Mutating a nanobody against a DUF192 domain-containing protein

The target was a DUF192 domain-containing protein, possibly a single domain of it: MATAALPLPASAQQQTGPQPRLPTTQLSAGIHIIRAEVADTDATRRDGLMFRRELPGNDGMLFVFDQPDVQCFWMRNTLLPLSIAFIADDGTIVNIEDMAPQTEDPHCAKKPVRYALEMAQGWFNKHGIAAGKKLDGLP

The starting nanobody, numbered sequentially rather than by an antibody scheme, was: QLQLVESGGGLVQAGGSLRLSCTASGSTLAFGWFRQGPGKEREFVAYIIVSSGSTYYADSVKGRFTISRDNAKNTLYLQMNSLKSEDTAVYYCAAMVGFSSNIPRVWGKGTRVTVSS

Predicted complex (target, then binder):
Amino acid sequence: MATAALPLPASAQQQTGPQPRLPTTQLSAGIHIIRAEVADTDATRRDGLMFRRELPGNDGMLFVFDQPDVQCFWMRNTLLPLSIAFIADDGTIVNIEDMAPQTEDPHCAKKPVRYALEMAQGWFNKHGIAAGKKLDGLP
Amino acid sequence: QLQLVESGGGLVQAGGSLRLSCTASGSTLAFGWFRQGPGKEREFVAYIIVSSGSTYYADSVKGRFTISRDNAKNTLYLQMNSLKSEDTAVYYCAAMVGFSSNIPRVWGKGTRVTVSS
């Protein structure tokens, strides 16, 4: 009889608080430095920045996907106003969207993307970063 | 497990109309249509939020396509008017479920639309 090891419990589907801080990586957009927590598993991408109360300065979250696809995000259970940059496999920003806290409207990449970067709302505009800009440091 | 079944694809002449349907087997928070044309990447077409009824469209289809939903039947529709050859694609229904910052991707198997001149 083989031992079933892993419960991915269906009964614990609801996150009730922020996930633990994730390992970070440094990204750059020209002269601007970003400290991004890396969400690169199904669980960490699912939890994202939900319930997070602070995202100071140049901190963000980089979502890393296993393969390029048209990704969509929303702001359910997300308390902070955010902006998201959808980023192609080559590191080029495809589109950027501002996302209001605790809303359900979807924000989708306009093309398949390998990454998405969430920053405090307005961060990209404040630093003159728009679609077409290339990020460095992507894993 | 949520399942999505698309229907309504077929061959239609340019300038014509076609209506796609997608029936979901369970609850969903939002529905969308995506498409993949020959030799192209999958792209967003249209999206509807179940609770509010708010709709969103890709620029390439605005004014020609209308997304709608029958709440009683848990069925999503895409009315496609003024079809063009560049609308030729496999059209996929997608559902957004759960409590997730990135929306989980549950896809239907697709329905083929061919627009001939």
């Amino acid at each position: 009889m083989a031992t079933a090891a892993l419960p991915l419990p269906a009964s614990a589907q609801q996150q009730t608080g922020p996930q633990p801080r994730l390992p970070t990586t440094q990204l750059s957009a020209g002269i601007h430095i970003i400290r991004a927590e890396v969400a690169d598993t199904d669980a960490t991408r699912r939890d994202g920045l939900m319930f997070r109360r602070e995202l100071p300065g140049n901190d963000g979250m980089l979502f890393v996907f296993d393969q390029p696809d048209v990704q969509c995000f929303w702001m359910r259970n997300t308390l902070l106003p955010l902006s998201i940059a959808f980023i192609a496999d080559d590191g080029t920003i495809v589109n950027i969207e501002d996302m209001a806290p605790q809303t359900e409207d979807p924000h989708c990449a306009k093309k398949p993307v390998r990454y998405a970067l969430e920053m405090a709302q307005g961060w990209f505009n404040k630093h003159g970063i728009a679609a077409g800009k290339k990020l460095d440091g992507l894993p | 497990q949520l399942q999505l079944v698309e229907s309504g694809g077929g061959l239609v002449q340019a300038g014509g109309s076609l209506r796609l349907s997608c029936t979901a087997s369970g609850s969903t928070l939002a529905f969308g249509w995506f498409r993949q044309g020959p030799g192209k990447e999958r792209e967003f077409v249209a999206y509807i939020i179940v609770s509010s009824g708010s709709t969103y469209y890709a620029d390439s289809v605005k004014g020609r396509f209308t997304i709608s939903r029958d709440n009683a039947k848990n069925t999503l529709y895409l009315q496609m008017n003024s079809l063009k050859s560049e609308d030729t694609a496999v059209y996929y229904c997608a559902a957004m479920v759960g409590f997730s910052s990135n929306i989980p991707r549950v896809w239907g198997k697709g329905t083929r639309v061919t627009v001939s001149s």

All structures and binding outcomes here were predicted by computation, and none was measured.

The first mutant of the binder was I49→T + I103→M. I49 had grazed target E104 and P106, while I103 lay against target C72, F73 and W74, with a backbone-to-backbone hydrogen bond to C72. The pair was predicted to be neutral and was not kept. T49 grazed only E104, and M103 preserved isoleucine's contacts, suggesting that another hydrophobic chain could serve there.

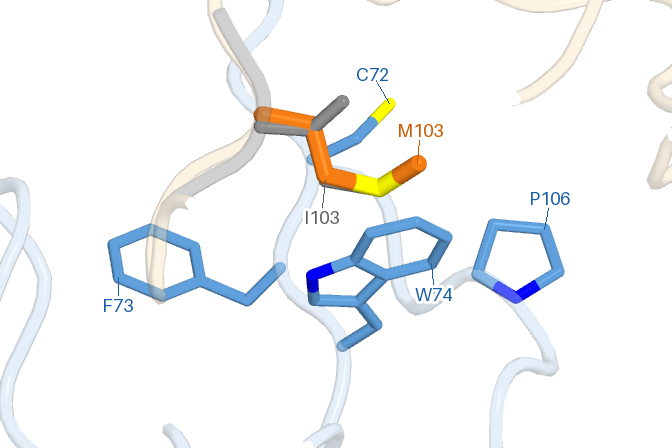
Binder I103→M is shown with the old side chain gray, the new one orange, and target C72, F73, W74 and P106 blue. Dashes in these pictures mark polar contacts in a single prediction; the discussion ignores those that don't recur across predictions.

M96→K + R105→F changed a methionine with no lasting target contact and an arginine hydrogen-bonded to target Q71. Computed binding went down. The mutant could not be placed reliably on the target, so contacts offered no explanation.

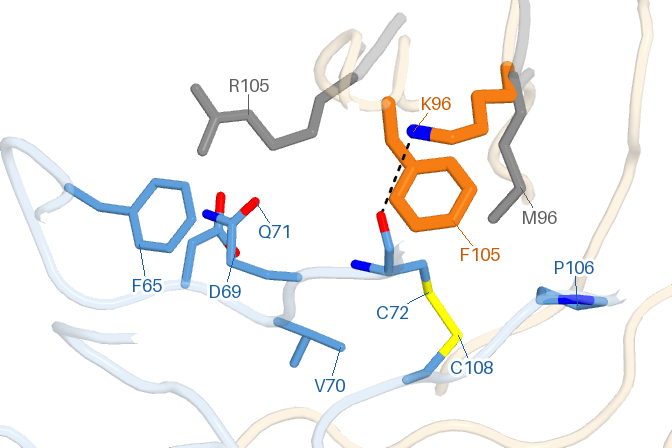
Binder M96→K + R105→F is shown with target residues including V70, Q71, C72 and P106.

N102→S shortened a side chain that rested on target F73. Predicted affinity stayed about level, and the starting design remained the running best. Serine touched target F65 and F73 and hydrogen-bonded to the backbone of target R45, but the added contacts brought no clear gain.

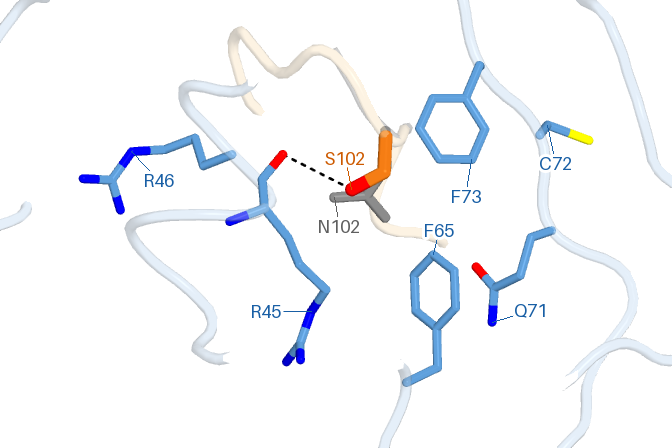
Binder N102→S appears beside target R45, F65 and F73.

I103→L rearranged the branching of the side chain against target C72, F73 and W74. It was neither superior nor inferior by the score and was set aside. Leucine lost F73 but retained C72, W74 and the backbone bond, which apparently sufficed in this background.

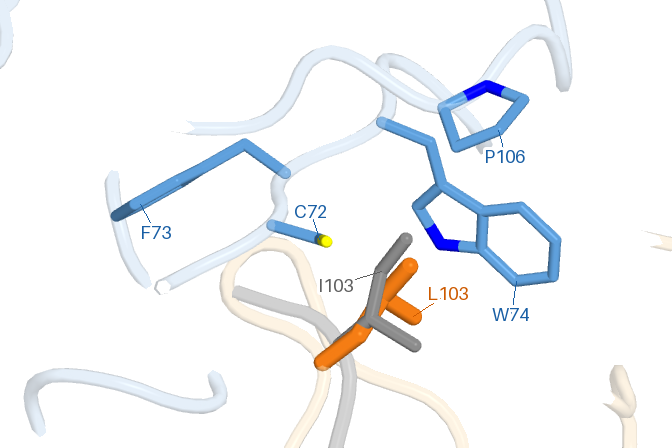
Binder I103→L is drawn with target C72, F73, W74 and P106.

Next came S100→G + R105→F. The serine had touched target R46 and hydrogen-bonded through its backbone to target W74, and the arginine had bonded to target Q71. Predicted affinity rose, making this the running best. G100 kept the W74 bond, which needed no side chain, while F105 lay against target C72. A nonpolar contact may have suited that spot, though either mutation could have supplied the gain.

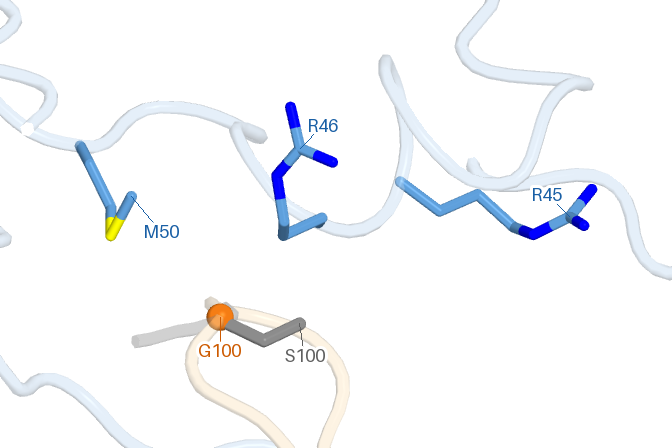
Binder S100→G is shown near target R45, R46 and M50.

N102→P replaced an asparagine that now touched target R45, F65 and F73 and hydrogen-bonded to target Q71 and the C72 backbone. The mutation was predicted to be beneficial and was carried forward. Proline gave up both bonds, kept the other contacts and added target F63. Its compact nonpolar ring probably suited this cluster of phenylalanines and may also have stiffened the binder's loop.

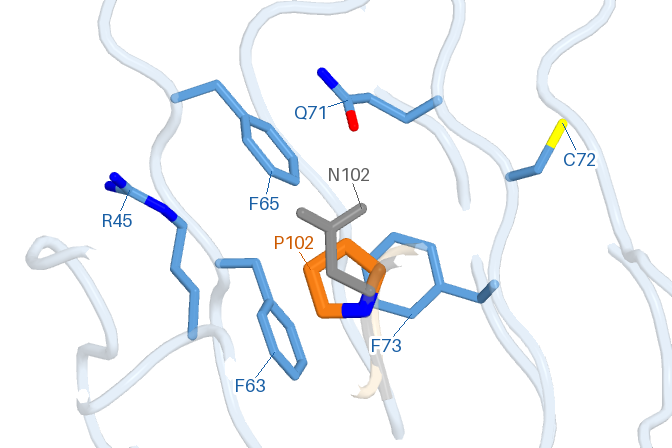
Binder N102→P appears among target R45, F63, F65 and F73.

In L29→Q + F99→V, the leucine had by then no steady partner, whereas the phenylalanine touched target M50, W74, R76 and N77. Computed binding went up, and both mutations were kept. Q29 hydrogen-bonded to target R76, while V99 only brushed target R46, M50 and R76. The new bond may have outweighed the lost packing, but neither mutation was tested alone.

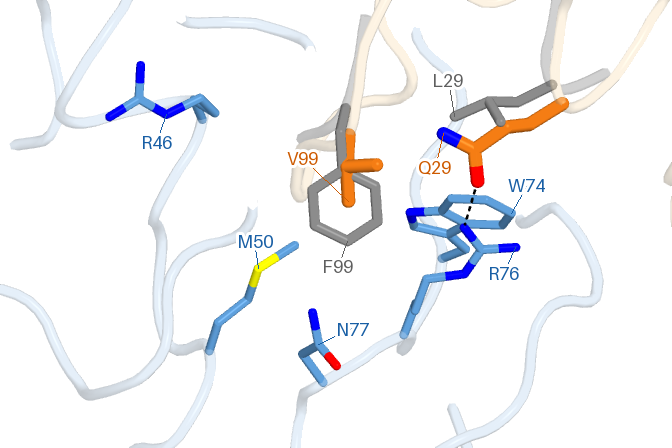
Binder L29→Q + F99→V is drawn with target R46, M50, W74, R76 and N77.

I49→R + P102→F altered the isoleucine beside target E104 and the proline in the target's phenylalanine cluster. Predicted affinity fell sharply. R49 made a salt bridge with target D105, but F102 lacked the contact with target F63, and binder Q29 lost its bond to target R76. The larger ring may have shifted the interface, although arginine could have shared the blame.

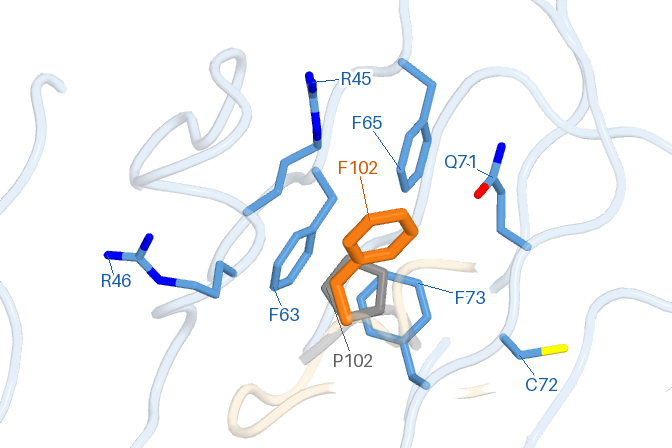
Binder P102→F is shown with target R45, F63, F65 and F73.

Y56→H + P102→L changed the same proline, along with a tyrosine resting on target D105 and P106. This mutant was far inferior by the score. H56 made no lasting contact, L102 missed target F63, and the bond from binder Q29 disappeared again. Both proline replacements thus hinted that its shape mattered, though each came with a second mutation.

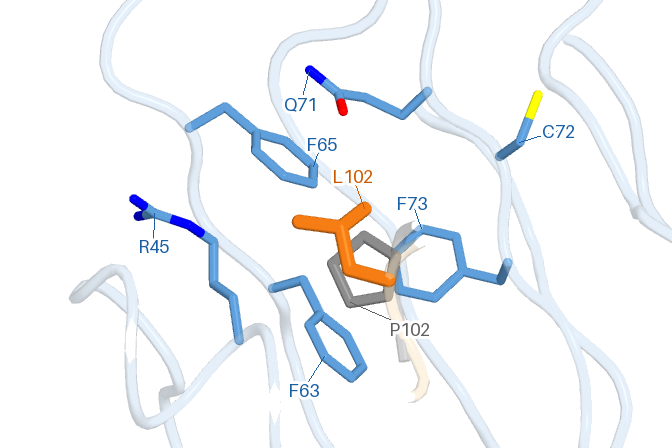
Binder P102→L appears beside target R45, F63, F65 and F73.

I103→L was then tried on the running best, where isoleucine still met target C72, F73 and W74. This time it was expected to hurt. Leucine kept those contacts and the backbone bond, but binder F105 came away from target C72. A swap tolerated earlier may have disturbed a neighbour acquired since.

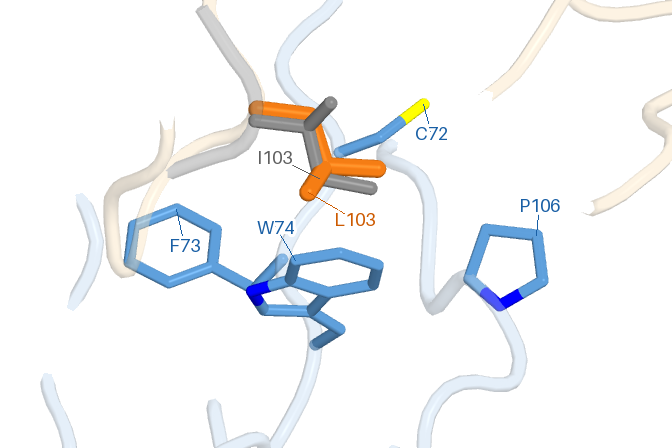
Binder I103→L is shown against target C72, F73, W74 and P106.

M96→K on its own replaced a methionine that now lay against target W74. It was predicted to be strongly deleterious. No dependable binding arrangement emerged, so the cause was uncertain, but burying a charge where a nonpolar chain had sat would plausibly be costly.

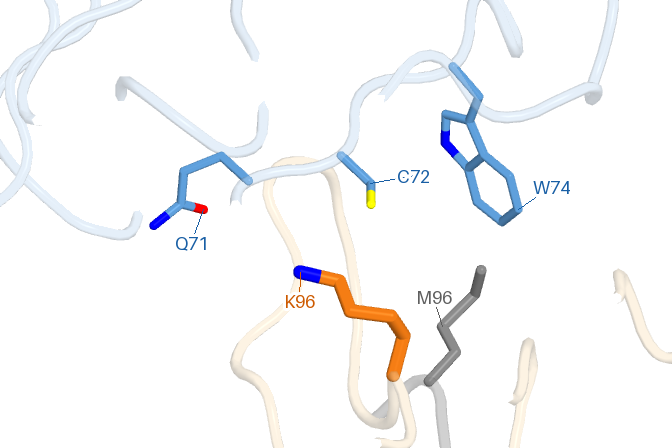
Binder M96→K is drawn near target Q71, C72 and W74.

Y56→H + S101→W changed the tyrosine on target D105 and P106 and a serine that touched target F63 and F73, its backbone bonded to those of target R46 and W74. Computed binding dropped steeply. The complex could not be modelled with confidence. Tryptophan may have been too large for so close an approach, but its effect could not be separated from histidine's.

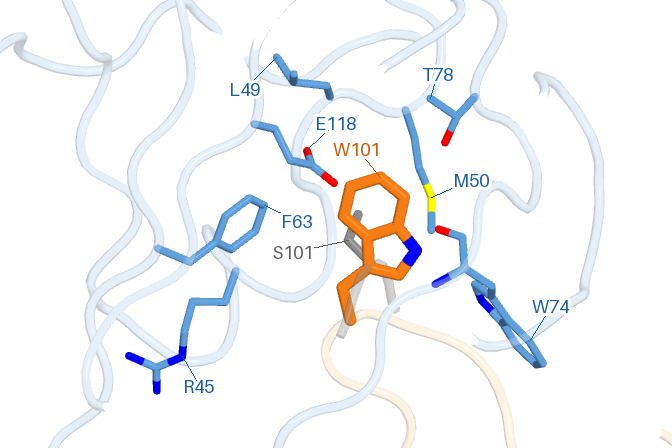
Binder S101→W appears with target residues including R45, M50, F63 and W74.

I49→L moved a branch in the side chain touching target E104. The mutant was superior by the score and became the running best. Leucine also touched E104, so the contacts did not explain the gain.

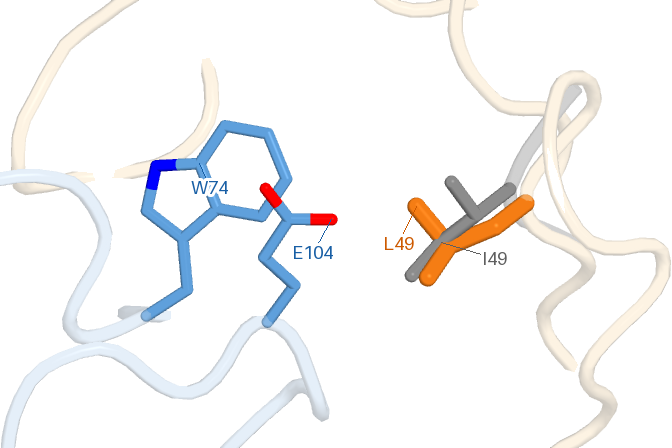
Binder I49→L is shown beside target W74 and E104.

M96→K was repeated in this background, with methionine still against target W74. Predicted affinity fell a long way. Lysine reached W74 too, but binder S101 lost target F63 and F73. Stripping water from a charged group without a compensating partner was again a plausible cost.

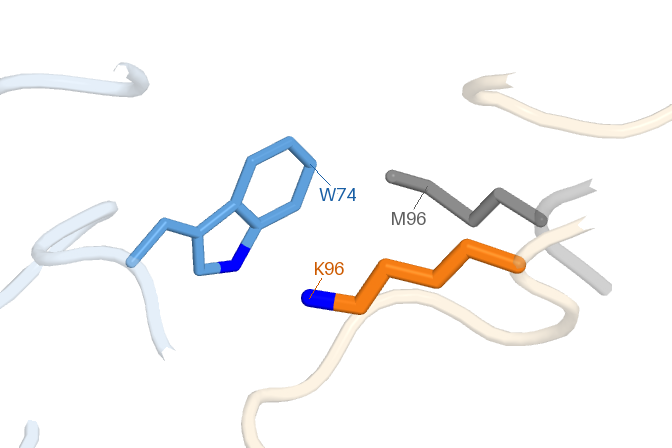
Binder M96→K is drawn next to target W74.

Y56→E + F105→M removed two aromatic rings, the first on target D105 and P106 and the second on target C72. The pair was predicted to be deleterious. M105 still touched C72, but E56 found no stable partner, binder Q29 lost its bond to target R76, and binder M96 moved from target W74 to P106. Losing the tyrosine ring and placing an acid near D105 may both have contributed.

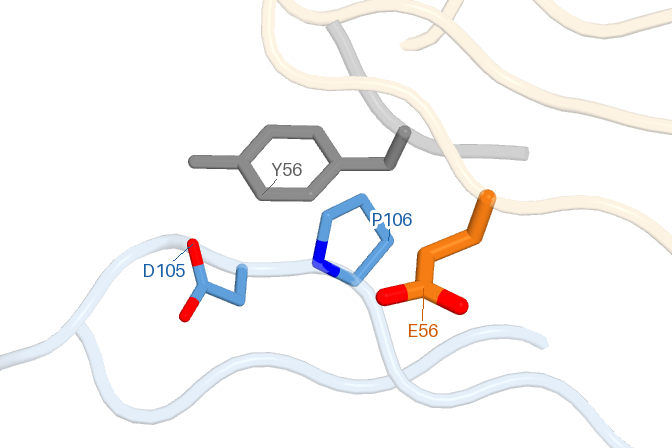
Binder Y56→E appears with target D105 and P106.

L49→Y put an aromatic ring in place of the leucine on target E104. Computed binding went down. Tyrosine kept E104, reached target W74 and hydrogen-bonded to target R76, so the contacts gave no obvious reason, though its bulk may have carried a cost.

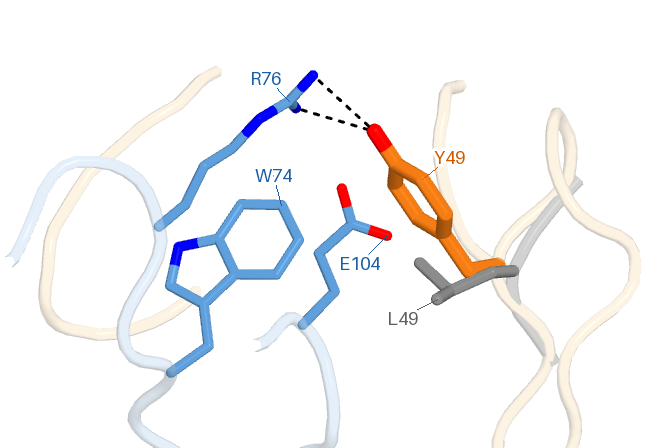
Binder L49→Y is shown with target W74, R76 and E104.

L49→K gave the same position a positive charge beside target E104. Predicted affinity was essentially unchanged, and leucine stayed. Lysine kept the contact and added a salt bridge to E104, which perhaps only repaid the cost of shedding water.

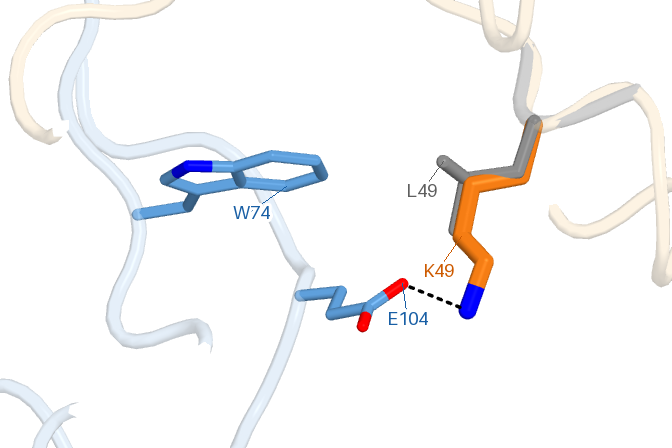
Binder L49→K is drawn beside target W74 and E104.

I103→Y enlarged the residue that was backbone-bonded to target C72 and nestled against C72, F73, W74 and P106. It was expected to hurt badly. No reliable complex was obtained. Because methionine and leucine had been less disruptive in earlier backgrounds, the site probably lacked room for a bulky ring.

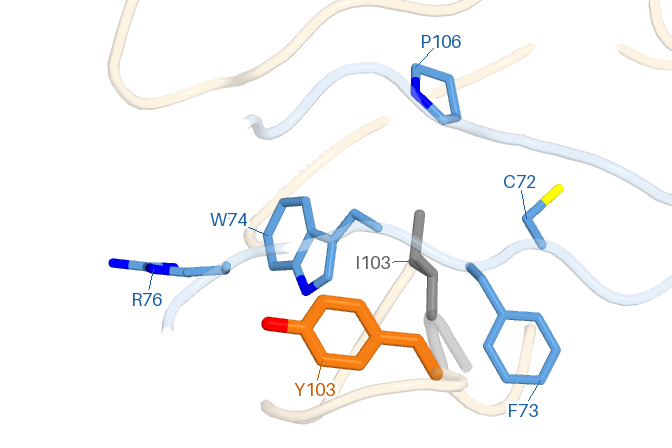
Binder I103→Y appears among target C72, F73, W74, R76 and P106.

The best design overall carried L29→Q + I49→L + F99→V + S100→G + N102→P + R105→F. It had a confidently modelled interface and was far superior to the start by the score. Its sequence was: QLQLVESGGGLVQAGGSLRLSCTASGSTQAFGWFRQGPGKEREFVAYILVSSGSTYYADSVKGRFTISRDNAKNTLYLQMNSLKSEDTAVYYCAAMVGVGSPIPFVWGKGTRVTVSS

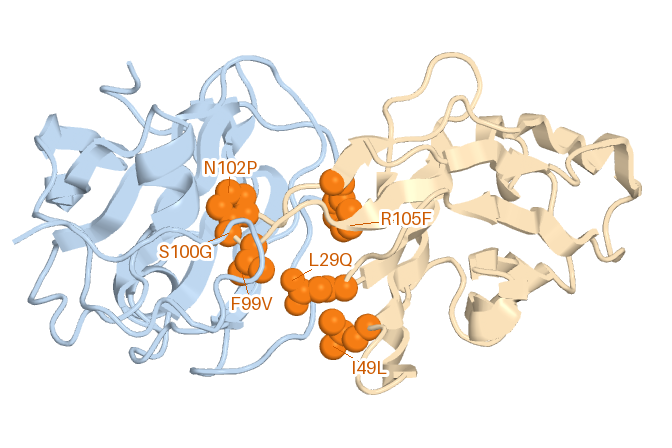
The whole final complex is shown with the target pale blue, the binder pale orange, and side chains that differ from the start as orange spheres.

The predictions favored an interface built on binder positions 100 to 103, whose backbone hydrogen-bonded to target R46, C72 and W74. The preferred side chains were small at 100 and 101, proline at 102 against target F63, F65 and F73, and isoleucine at 103. Around that core, they favored methionine at 96 on target W74, tyrosine at 56 on target D105 and P106, and leucine or lysine at 49 beside target E104. Binder Q29, bonded to target R76, and binder F105, on target C72, were favored in combination with V99 and G100 respectively.

The clearest things to avoid, by these predictions, were lysine at binder position 96 and tyrosine at 103, followed by tyrosine at 49. Large residues at 101 or 102 and replacements of Y56 also fared poorly, though only paired mutations tested them. Extra hydrogen bonds or salt bridges did not reliably raise predicted affinity, and a compact fit against the target's aromatic residues appeared to matter more.